# Side-chain chemistry at a minibinder interface with the ATP synthase epsilon chain

A proline, set in a loop just beyond a strand, marks one edge of the binding site on the chloroplast ATP synthase epsilon chain. Beside it lies a hydrophobic strand surface, bordered by a cluster of charged residues and a helix. All structures and binding outcomes described here are computed rather than measured.

Target sequence: MVMDIRVLTPDRVICSTTADEVILPGLTGQVGVLDGHATLITALDTGLLRIKLADKWTPIILCGGLAEIDRNRVTVLVNDVEELVAVELSEATKELEKATSAIENAETSKARLDASVELKKATARLEGINYLS

Starting minibinder, 69 residues: MEILHKMKFKVRDENGELVAELEVRIYEKDGKYYLEREGPLDLNDKDEPPRRPIELDENQLELYIGKLQ

Modelled complex:
């Protein structure tokens, strides 16, 4: 239980705390980080960052970025984060359905890419609600 | 080398002190794509090991660029 984690955007510190465990949304899958983890640099997907401290998980929605692990320090560099708010499960499900429809209806490469990002955000929101209760 | 995207970090703490100044960038070189951090993670850390860029394949590039655009 001796890790430091920082989450930075281009202009501010989102959080800086100690953690027992960190789960990163890596491009190729989740990356679990515990005390003593080897040095690693990995690209991050849009998804849910989970930080465990004192038996409590804090979720943060990340919008792509980079994570570096070294000497029990985790640094997350992201363009932006999304605040996870307590919303009804039905509302989160509707946003997921909306994002899915946008992918199906996309007629350009840009529209399809934008819709894919929104789908990942909607998925992260739905998953993240479980950590707020 | 062609820079496709970049994010510039200039981060201050609650006291206004600069704690990080670096750039995360994606570039193309010799037909391959790379993700790289330029500059130190922590301005006060002199023991930081050298970093190597991460090579991205086309799927990873597409996912990553979609977020950055």
């Amino acid at each position: 239980m001796v890790m430091d984690i920082r989450v930075l955007t281009p202009d501010r510190v989102i959080c800086s705390t100690t953690a027992d465990e960190v789960i990163l949304p890596g491009l190729t899958g989740q990356v679990g980080v515990l005390d003593g983890h080897a040095t690693l640099i990995t690209a991050l997907d849009t998804g849910l960052l989970r930080i465990k401290l004192a038996d409590k998980w804090t979720p943060i929605i990340l919008c792509g970025g980079l994570a570096e692990i070294d000497r029990n320090r985790v640094t997350v560099l992201v363009n932006d984060v999304e605040e996870l708010v307590a919303v009804e499960l039905s509302e989160a499900t509707k946003e997921l359905e909306k994002a899915t429809s946008a992918i199906e209806n996309a007629e350009t490469s840009k529209a399809r890419l934008d819709a894919s990002v929104e789908l990942k955000k909607a998925t992260a929101r739905l998953e993240g609600i479980n950590y707020l209760s | 080398m062609e820079i496709l995207h970049k994010m510039k970090f200039k981060v201050r703490d609650e006291n206004g002190e600069l704690v990080a100044e670096l750039e995360v960038r994606i570039y193309e070189k010799d037909g391959k794509y790379y993700l790289e951090r330029e500059g130190p993670l922590d301005l006060n850390d002199k023991d930081e090991p050298p970093r190597r860029p991460i090579e991205l394949d086309e799927n990873q590039l597409e996912l990553y660029i979609g977020k950055l655009q």

At the start, the binder's first strand runs past target Pro10, a loop faces target Arg71 and Arg73, and its helix lies near target Leu27 and Gly65. Each mutant is built on the working design, the best so far, and is compared with it.

## The strand face and the helix

The first mutant combines Phe9 to Tyr, Val24 to Phe and Pro49 to Lys, and is predicted to be about as good a binder as the working design. On the first strand, Tyr9 gains a hydrogen bond to the backbone of target Val78 but leaves target Leu8. Position 24 shifts from target Leu77 to Leu66, while loop position 49 loses target Asp70. Gains and losses may cancel, and the edits are not kept.

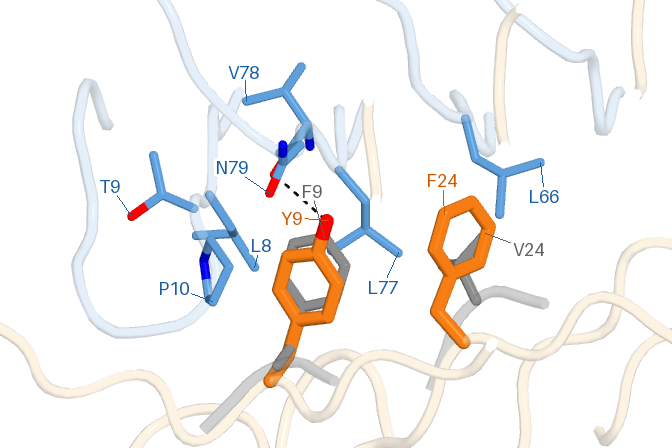
Phe9 to Tyr and Val24 to Phe near target Leu66, Leu77 and Val78, with old side chains gray, new ones orange and target residues blue. Throughout, dashed lines are the polar contacts of just the one model drawn; the discussion ignores those that don't recur across predictions.

Gly66 to Ala, in the binder's helix, is predicted to leave binding essentially unchanged. The added methyl group rests against target Leu113, which glycine only grazes, and binder Lys67 meets target Gly64. This extra packing seems too modest to matter alone, and the starting design stays.

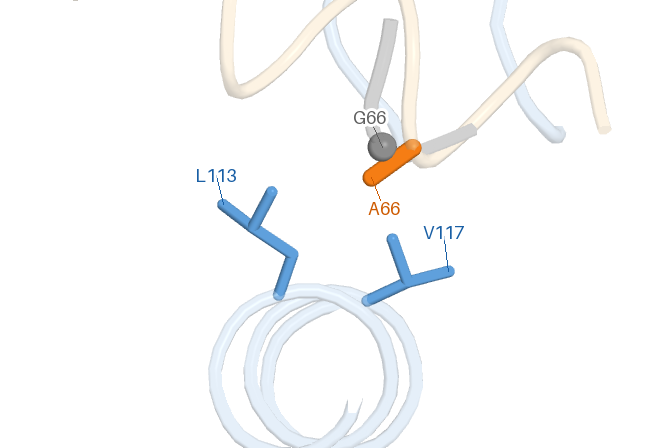
Gly66 to Ala beside target Leu113 and Val117.

As a result of Phe9 to Tyr, Asp42 to Ile and Pro53 to Arg, computed affinity increases. Tyr9 again bonds to the backbone of target Val78. In the loop, Ile42 replaces a salt bridge to target Arg73 with packing against it. Arg53, on the fourth strand, hardly reaches target Ile41, but its neighbor Arg52 now lies against target Glu68 and pairs with target Asp70. This mutant cannot apportion the credit, and all three edits are carried forward.

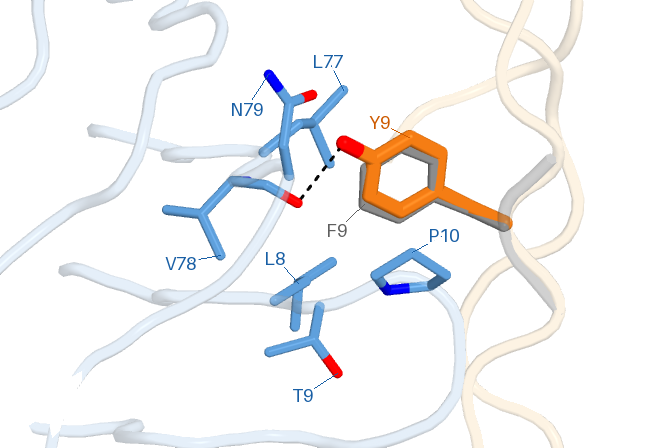
Phe9 to Tyr among target Thr9, Pro10, Leu77 and Val78.

## Backbone pairing and the charged loop

The mutant bearing Arg12 to Lys, Leu35 to Gln and Leu68 to Asp is expected to associate less readily than the working design. Lys12 preserves the backbone hydrogen bond to target Asp11, and helix position 68 has little contact to lose. On the third strand, Gln35 keeps target Leu66 but gives up target Ala43, while binder Tyr64 and Lys67 also lose packing. A polar amide may suit this hydrophobic patch poorly, although its effect is not isolated.

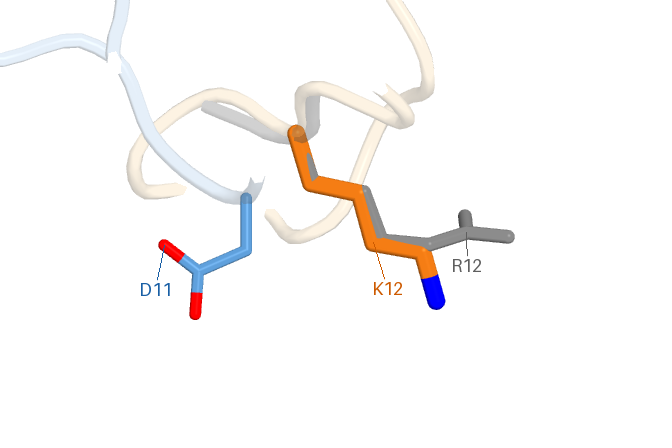
Arg12 to Lys opposite target Asp11.

In the modelled complex, Lys10 to Val is an affinity-neutral edit. Either residue forms a hydrogen bond from the binder's first strand to target Pro10 using backbone atoms alone, which probably explains why such different side chains serve equally. Lys10 is retained.

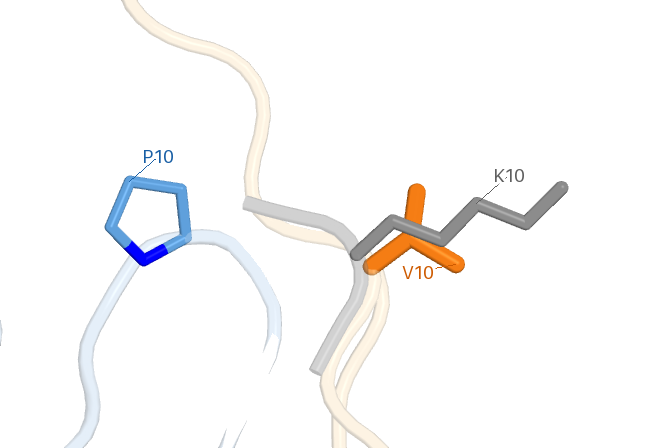
Lys10 to Val next to target Pro10.

Following Leu22 to Pro and Glu48 to Thr, the binder is predicted to hold the target less tightly. Pro22, on the second strand, largely withdraws from target Leu77, and the first strand loses contacts with target Asp11, Arg12 and Val13. Proline lacks a backbone amide hydrogen and may distort the sheet. In the loop, Thr48 exchanges salt bridges to target Arg71 and Arg73 for hydrogen bonds to target Asp70 and Arg71, while removing a like charge near target Glu68. Either edit could be responsible.

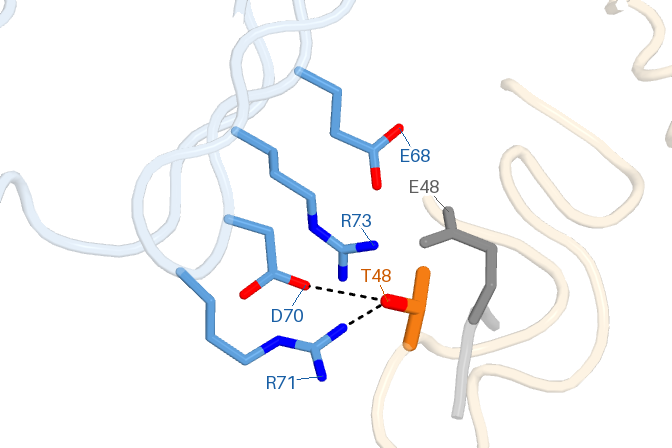
Glu48 to Thr among target Glu68, Asp70, Arg71 and Arg73.

The Asp45 to Leu mutant is computed to be about as good a binder as the working design. Its loop gives up salt bridges to target Arg71 and Arg73, which leucine merely brushes. Exposed ion pairs often contribute little, and binder Glu48 no longer sits close to target Glu68, which may compensate. Asp45 stays.

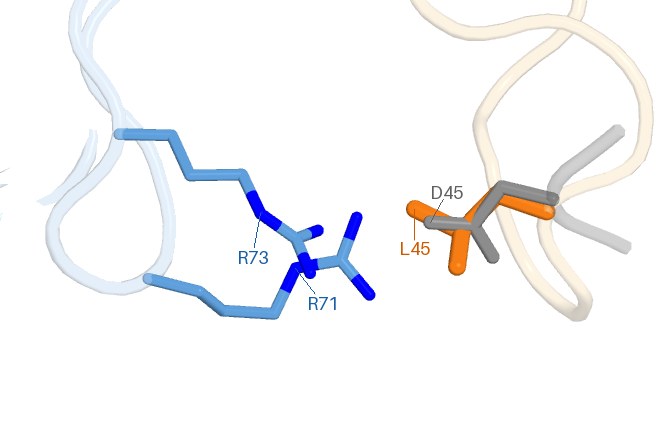
Asp45 to Leu facing target Arg71 and Arg73.

## The helix, the terminus and the hydrophobic surface

Together, the helix edits Gln60 to Glu and Gly66 to Ala are predicted to strengthen binding. Glu60 lies against target Leu27 just as glutamine does, Ala66 meets target Leu113, and binder Lys67 gains target Gly64. The earlier neutral result for Ala66 suggests a role for Glu60 or for the combination, but the background differs and the contacts show no benefit from the new charge. Both edits join the working design.

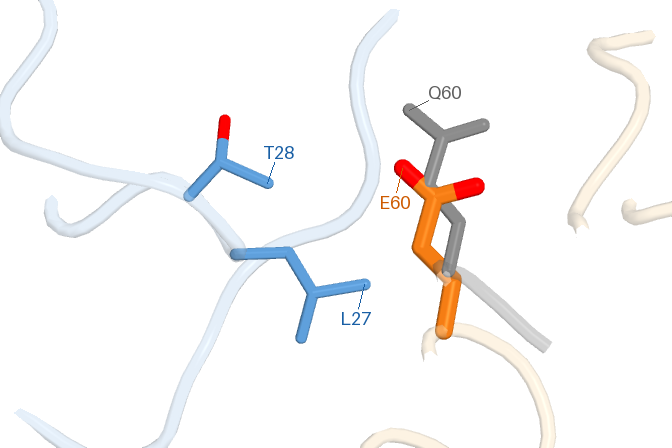
Gln60 to Glu near target Leu27 and Thr28.

With Tyr9 to Ala and Ile42 to Val, predicted affinity decreases sharply. Ala9 still touches target Pro10 but loses target Thr9, Leu77 and the hydrogen bond to Val78. The shorter Val42 only skims target Arg6 and Arg73. Removal of the aromatic ring is the likelier main cause, though both edits reduce packing.

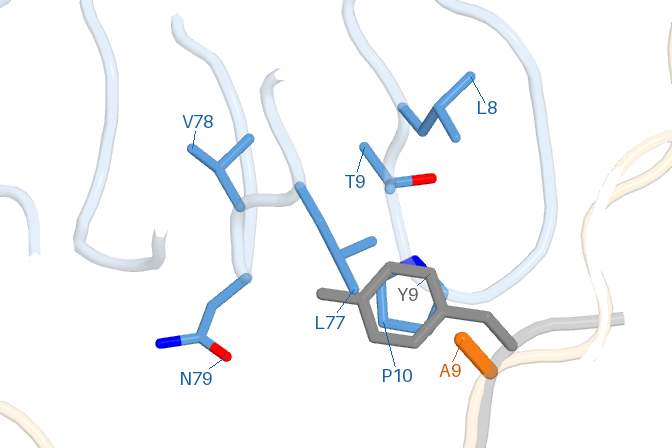
Tyr9 to Ala with target Thr9, Pro10, Leu77 and Val78.

The Gln69 to Asn mutant is expected to associate about as readily as the working design. This terminal residue trades a glancing approach to target Lys121 for equally faint ones to target Lys110 and Asp114. Neither amide appears to contribute much, and Gln69 remains.

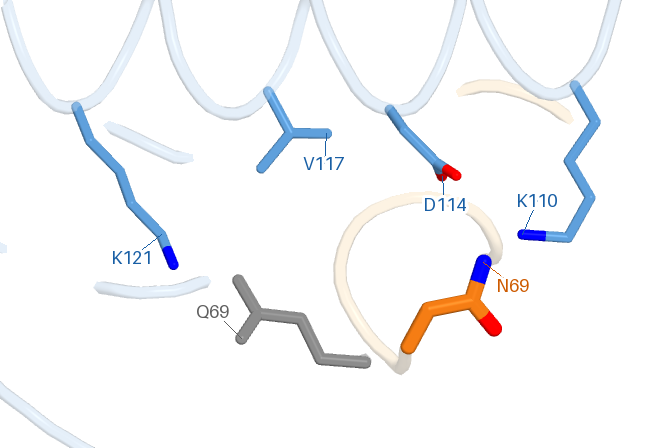
Gln69 to Asn near target Lys110, Asp114 and Lys121.

Leu35 to Phe with Leu56 to Met is an affinity-reducing combination in the modelled complex. Phe35 covers the same target Ala43 and Leu66 as leucine, while loop position 56 loses its faint contact with that alanine. Elsewhere, binder Arg52 shifts its packing from target Glu68 to Ile41, and binder Glu60 and Tyr64 lose theirs against target Leu27 and Gly65, respectively. The bulkier ring may alter how the binder sits, but an effect of methionine cannot be excluded.

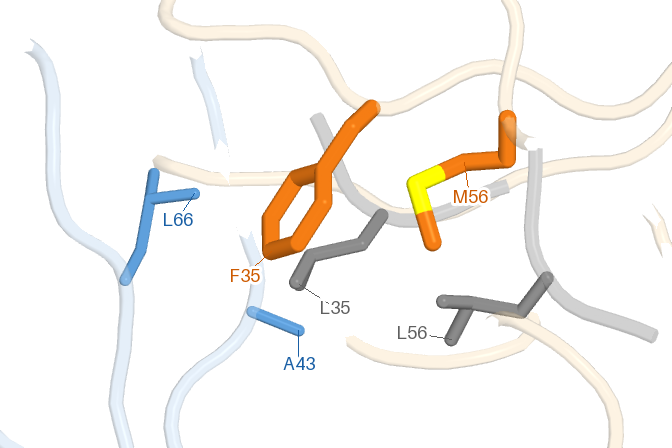
Leu35 to Phe and Leu56 to Met beside target Ala43 and Leu66.

Following Tyr9 to Phe alone, the binder is expected to bind less tightly. The ring keeps target Thr9, Pro10 and Leu77 and adds target Leu8, but cannot form the hydrogen bond to target Val78. The backbone bond between binder Arg12 and target Asp11 also disappears. This mutant isolates the hydroxyl group, which seems to help through its own bond, by positioning the strand, or both.

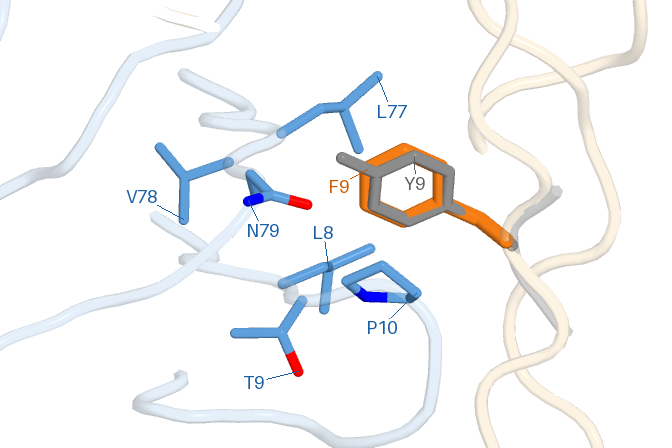
Tyr9 to Phe among target Leu8, Pro10, Leu77 and Val78.

The mutant with Ile42 to Gln, Ile54 to Tyr and Gln69 to Arg is predicted to be a worse binder than the working design. Gln42 loosens the packing against target Arg73, and Arg69 scarcely reaches target Lys110. On the fourth strand, Tyr54 retains target Ile41 and Thr42, yet binder Lys67 loses its packing against target Asp45 and Gly64. The looser loop or the added bulk at position 54 could account for the decline.

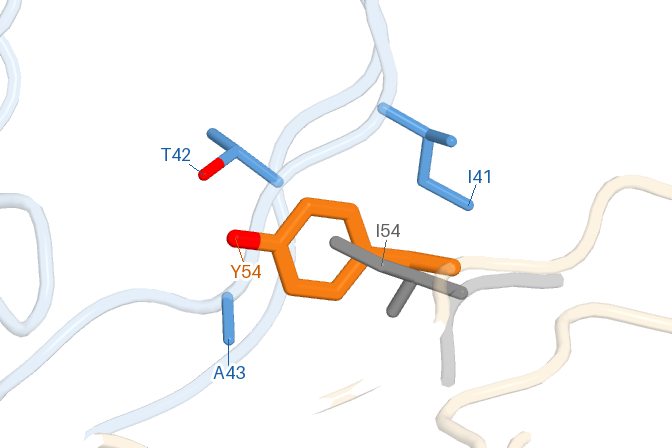
Ile54 to Tyr against target Ile41, Thr42 and Ala43.

## The end of the helix and the first two strands

Lys67 to Asn is predicted to strengthen binding. Lysine, near the end of the binder's helix, forms a salt bridge with target Asp45. Asparagine instead hydrogen-bonds to target Asp45 and Thr46 while preserving the packing against target Asp45 and Gly64. Binder Glu62 also reaches target Leu113, although binder Tyr64 loses its bond to the backbone of target Gly65. A short amide able to both donate and accept hydrogen bonds appears to fit here better than a long, flexible cation. Asn67 is carried forward.

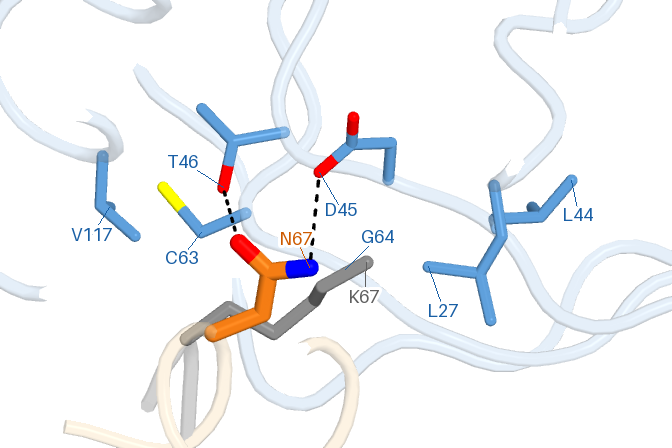
Lys67 to Asn with target Asp45, Thr46 and Gly64.

As a result of three reversions, Tyr9 to Phe, Ala66 to Gly and Asn67 to Lys, computed affinity falls steeply. The hydrogen bonds to target Val78, Asp45 and Thr46 vanish, Gly66 makes little contact with target Leu113, and Lys67 turns toward target Val117. The loss agrees with the single edits at positions 9 and 67, while the share due to position 66 is uncertain.

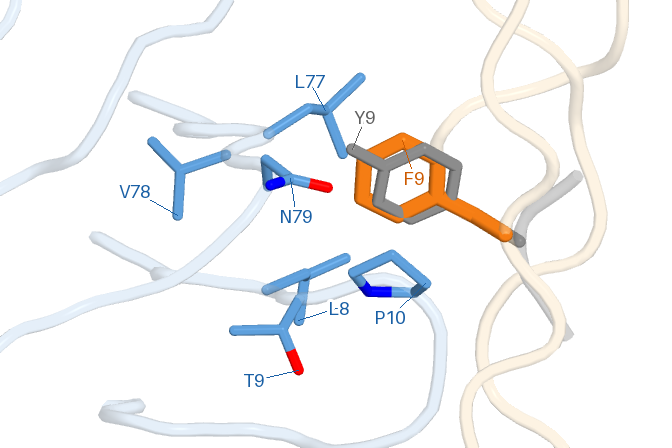
Tyr9 to Phe near target Thr9, Pro10, Leu77 and Val78.

The mutant combining Leu22 to Gly and Ala66 to Gly is expected to associate about as readily as the working design. Gly22 leaves target Leu77, but binder Met7 and Leu41 move against that residue, perhaps compensating. Gly66 only grazes target Leu113 and Val117. Binder Tyr9 also loses target Thr9 and its bond to target Val78, and the contacts do not explain why this is tolerated. The result hints that any harm from proline at position 22 involves more than lost packing. Neither edit is kept.

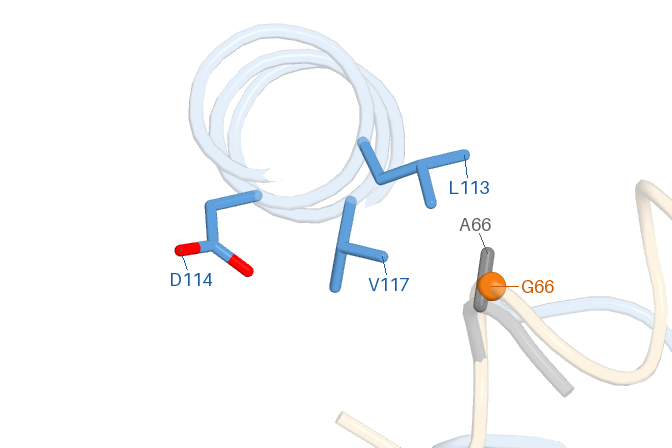
Ala66 to Gly beside target Leu113, Asp114 and Val117.

## The interface as a whole

The best design overall carries Phe9 to Tyr, Asp42 to Ile, Pro53 to Arg, Gln60 to Glu, Gly66 to Ala and Lys67 to Asn. It is predicted to bind far better than the starting design, and its interface is modelled with confidence.

Final sequence: MEILHKMKYKVRDENGELVAELEVRIYEKDGKYYLEREGPLILNDKDEPPRRRIELDENELELYIANLQ

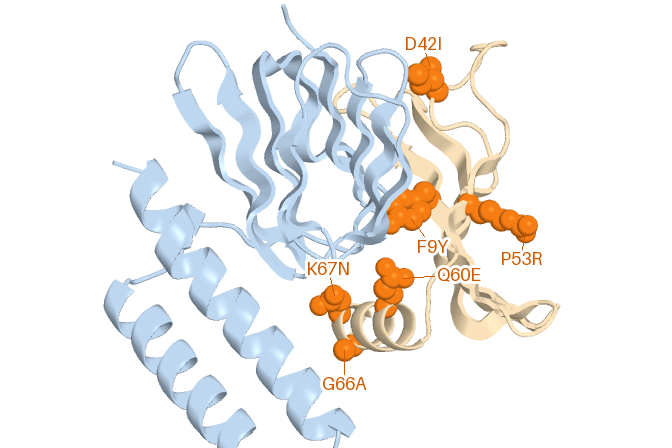
The whole final complex, with the target pale blue, the binder pale orange and side chains that differ from the start as orange spheres.

The predictions favor side chains that combine packing with hydrogen bonding at two binder positions. These are a tyrosine at 9, lying against target Pro10 and Leu77 within reach of the Val78 backbone, and an asparagine at 67, engaging target Asp45 and Thr46. Single edits support both. Evidence from combined edits more tentatively favors Leu35 over target Ala43 and Leu66, Ile42 against target Arg73, Ile54 beside target Ile41, and Glu60 with Ala66 in the helix.

Binder positions 10, 45 and 69 tolerate the single edits tried, so even a salt bridge can be dispensable. The predictions argue against removing the hydroxyl or the ring at position 9 and against lysine at 67. With less certainty, they also disfavor proline in the second strand, a polar residue at 35, and aromatic bulk at 35 or 54.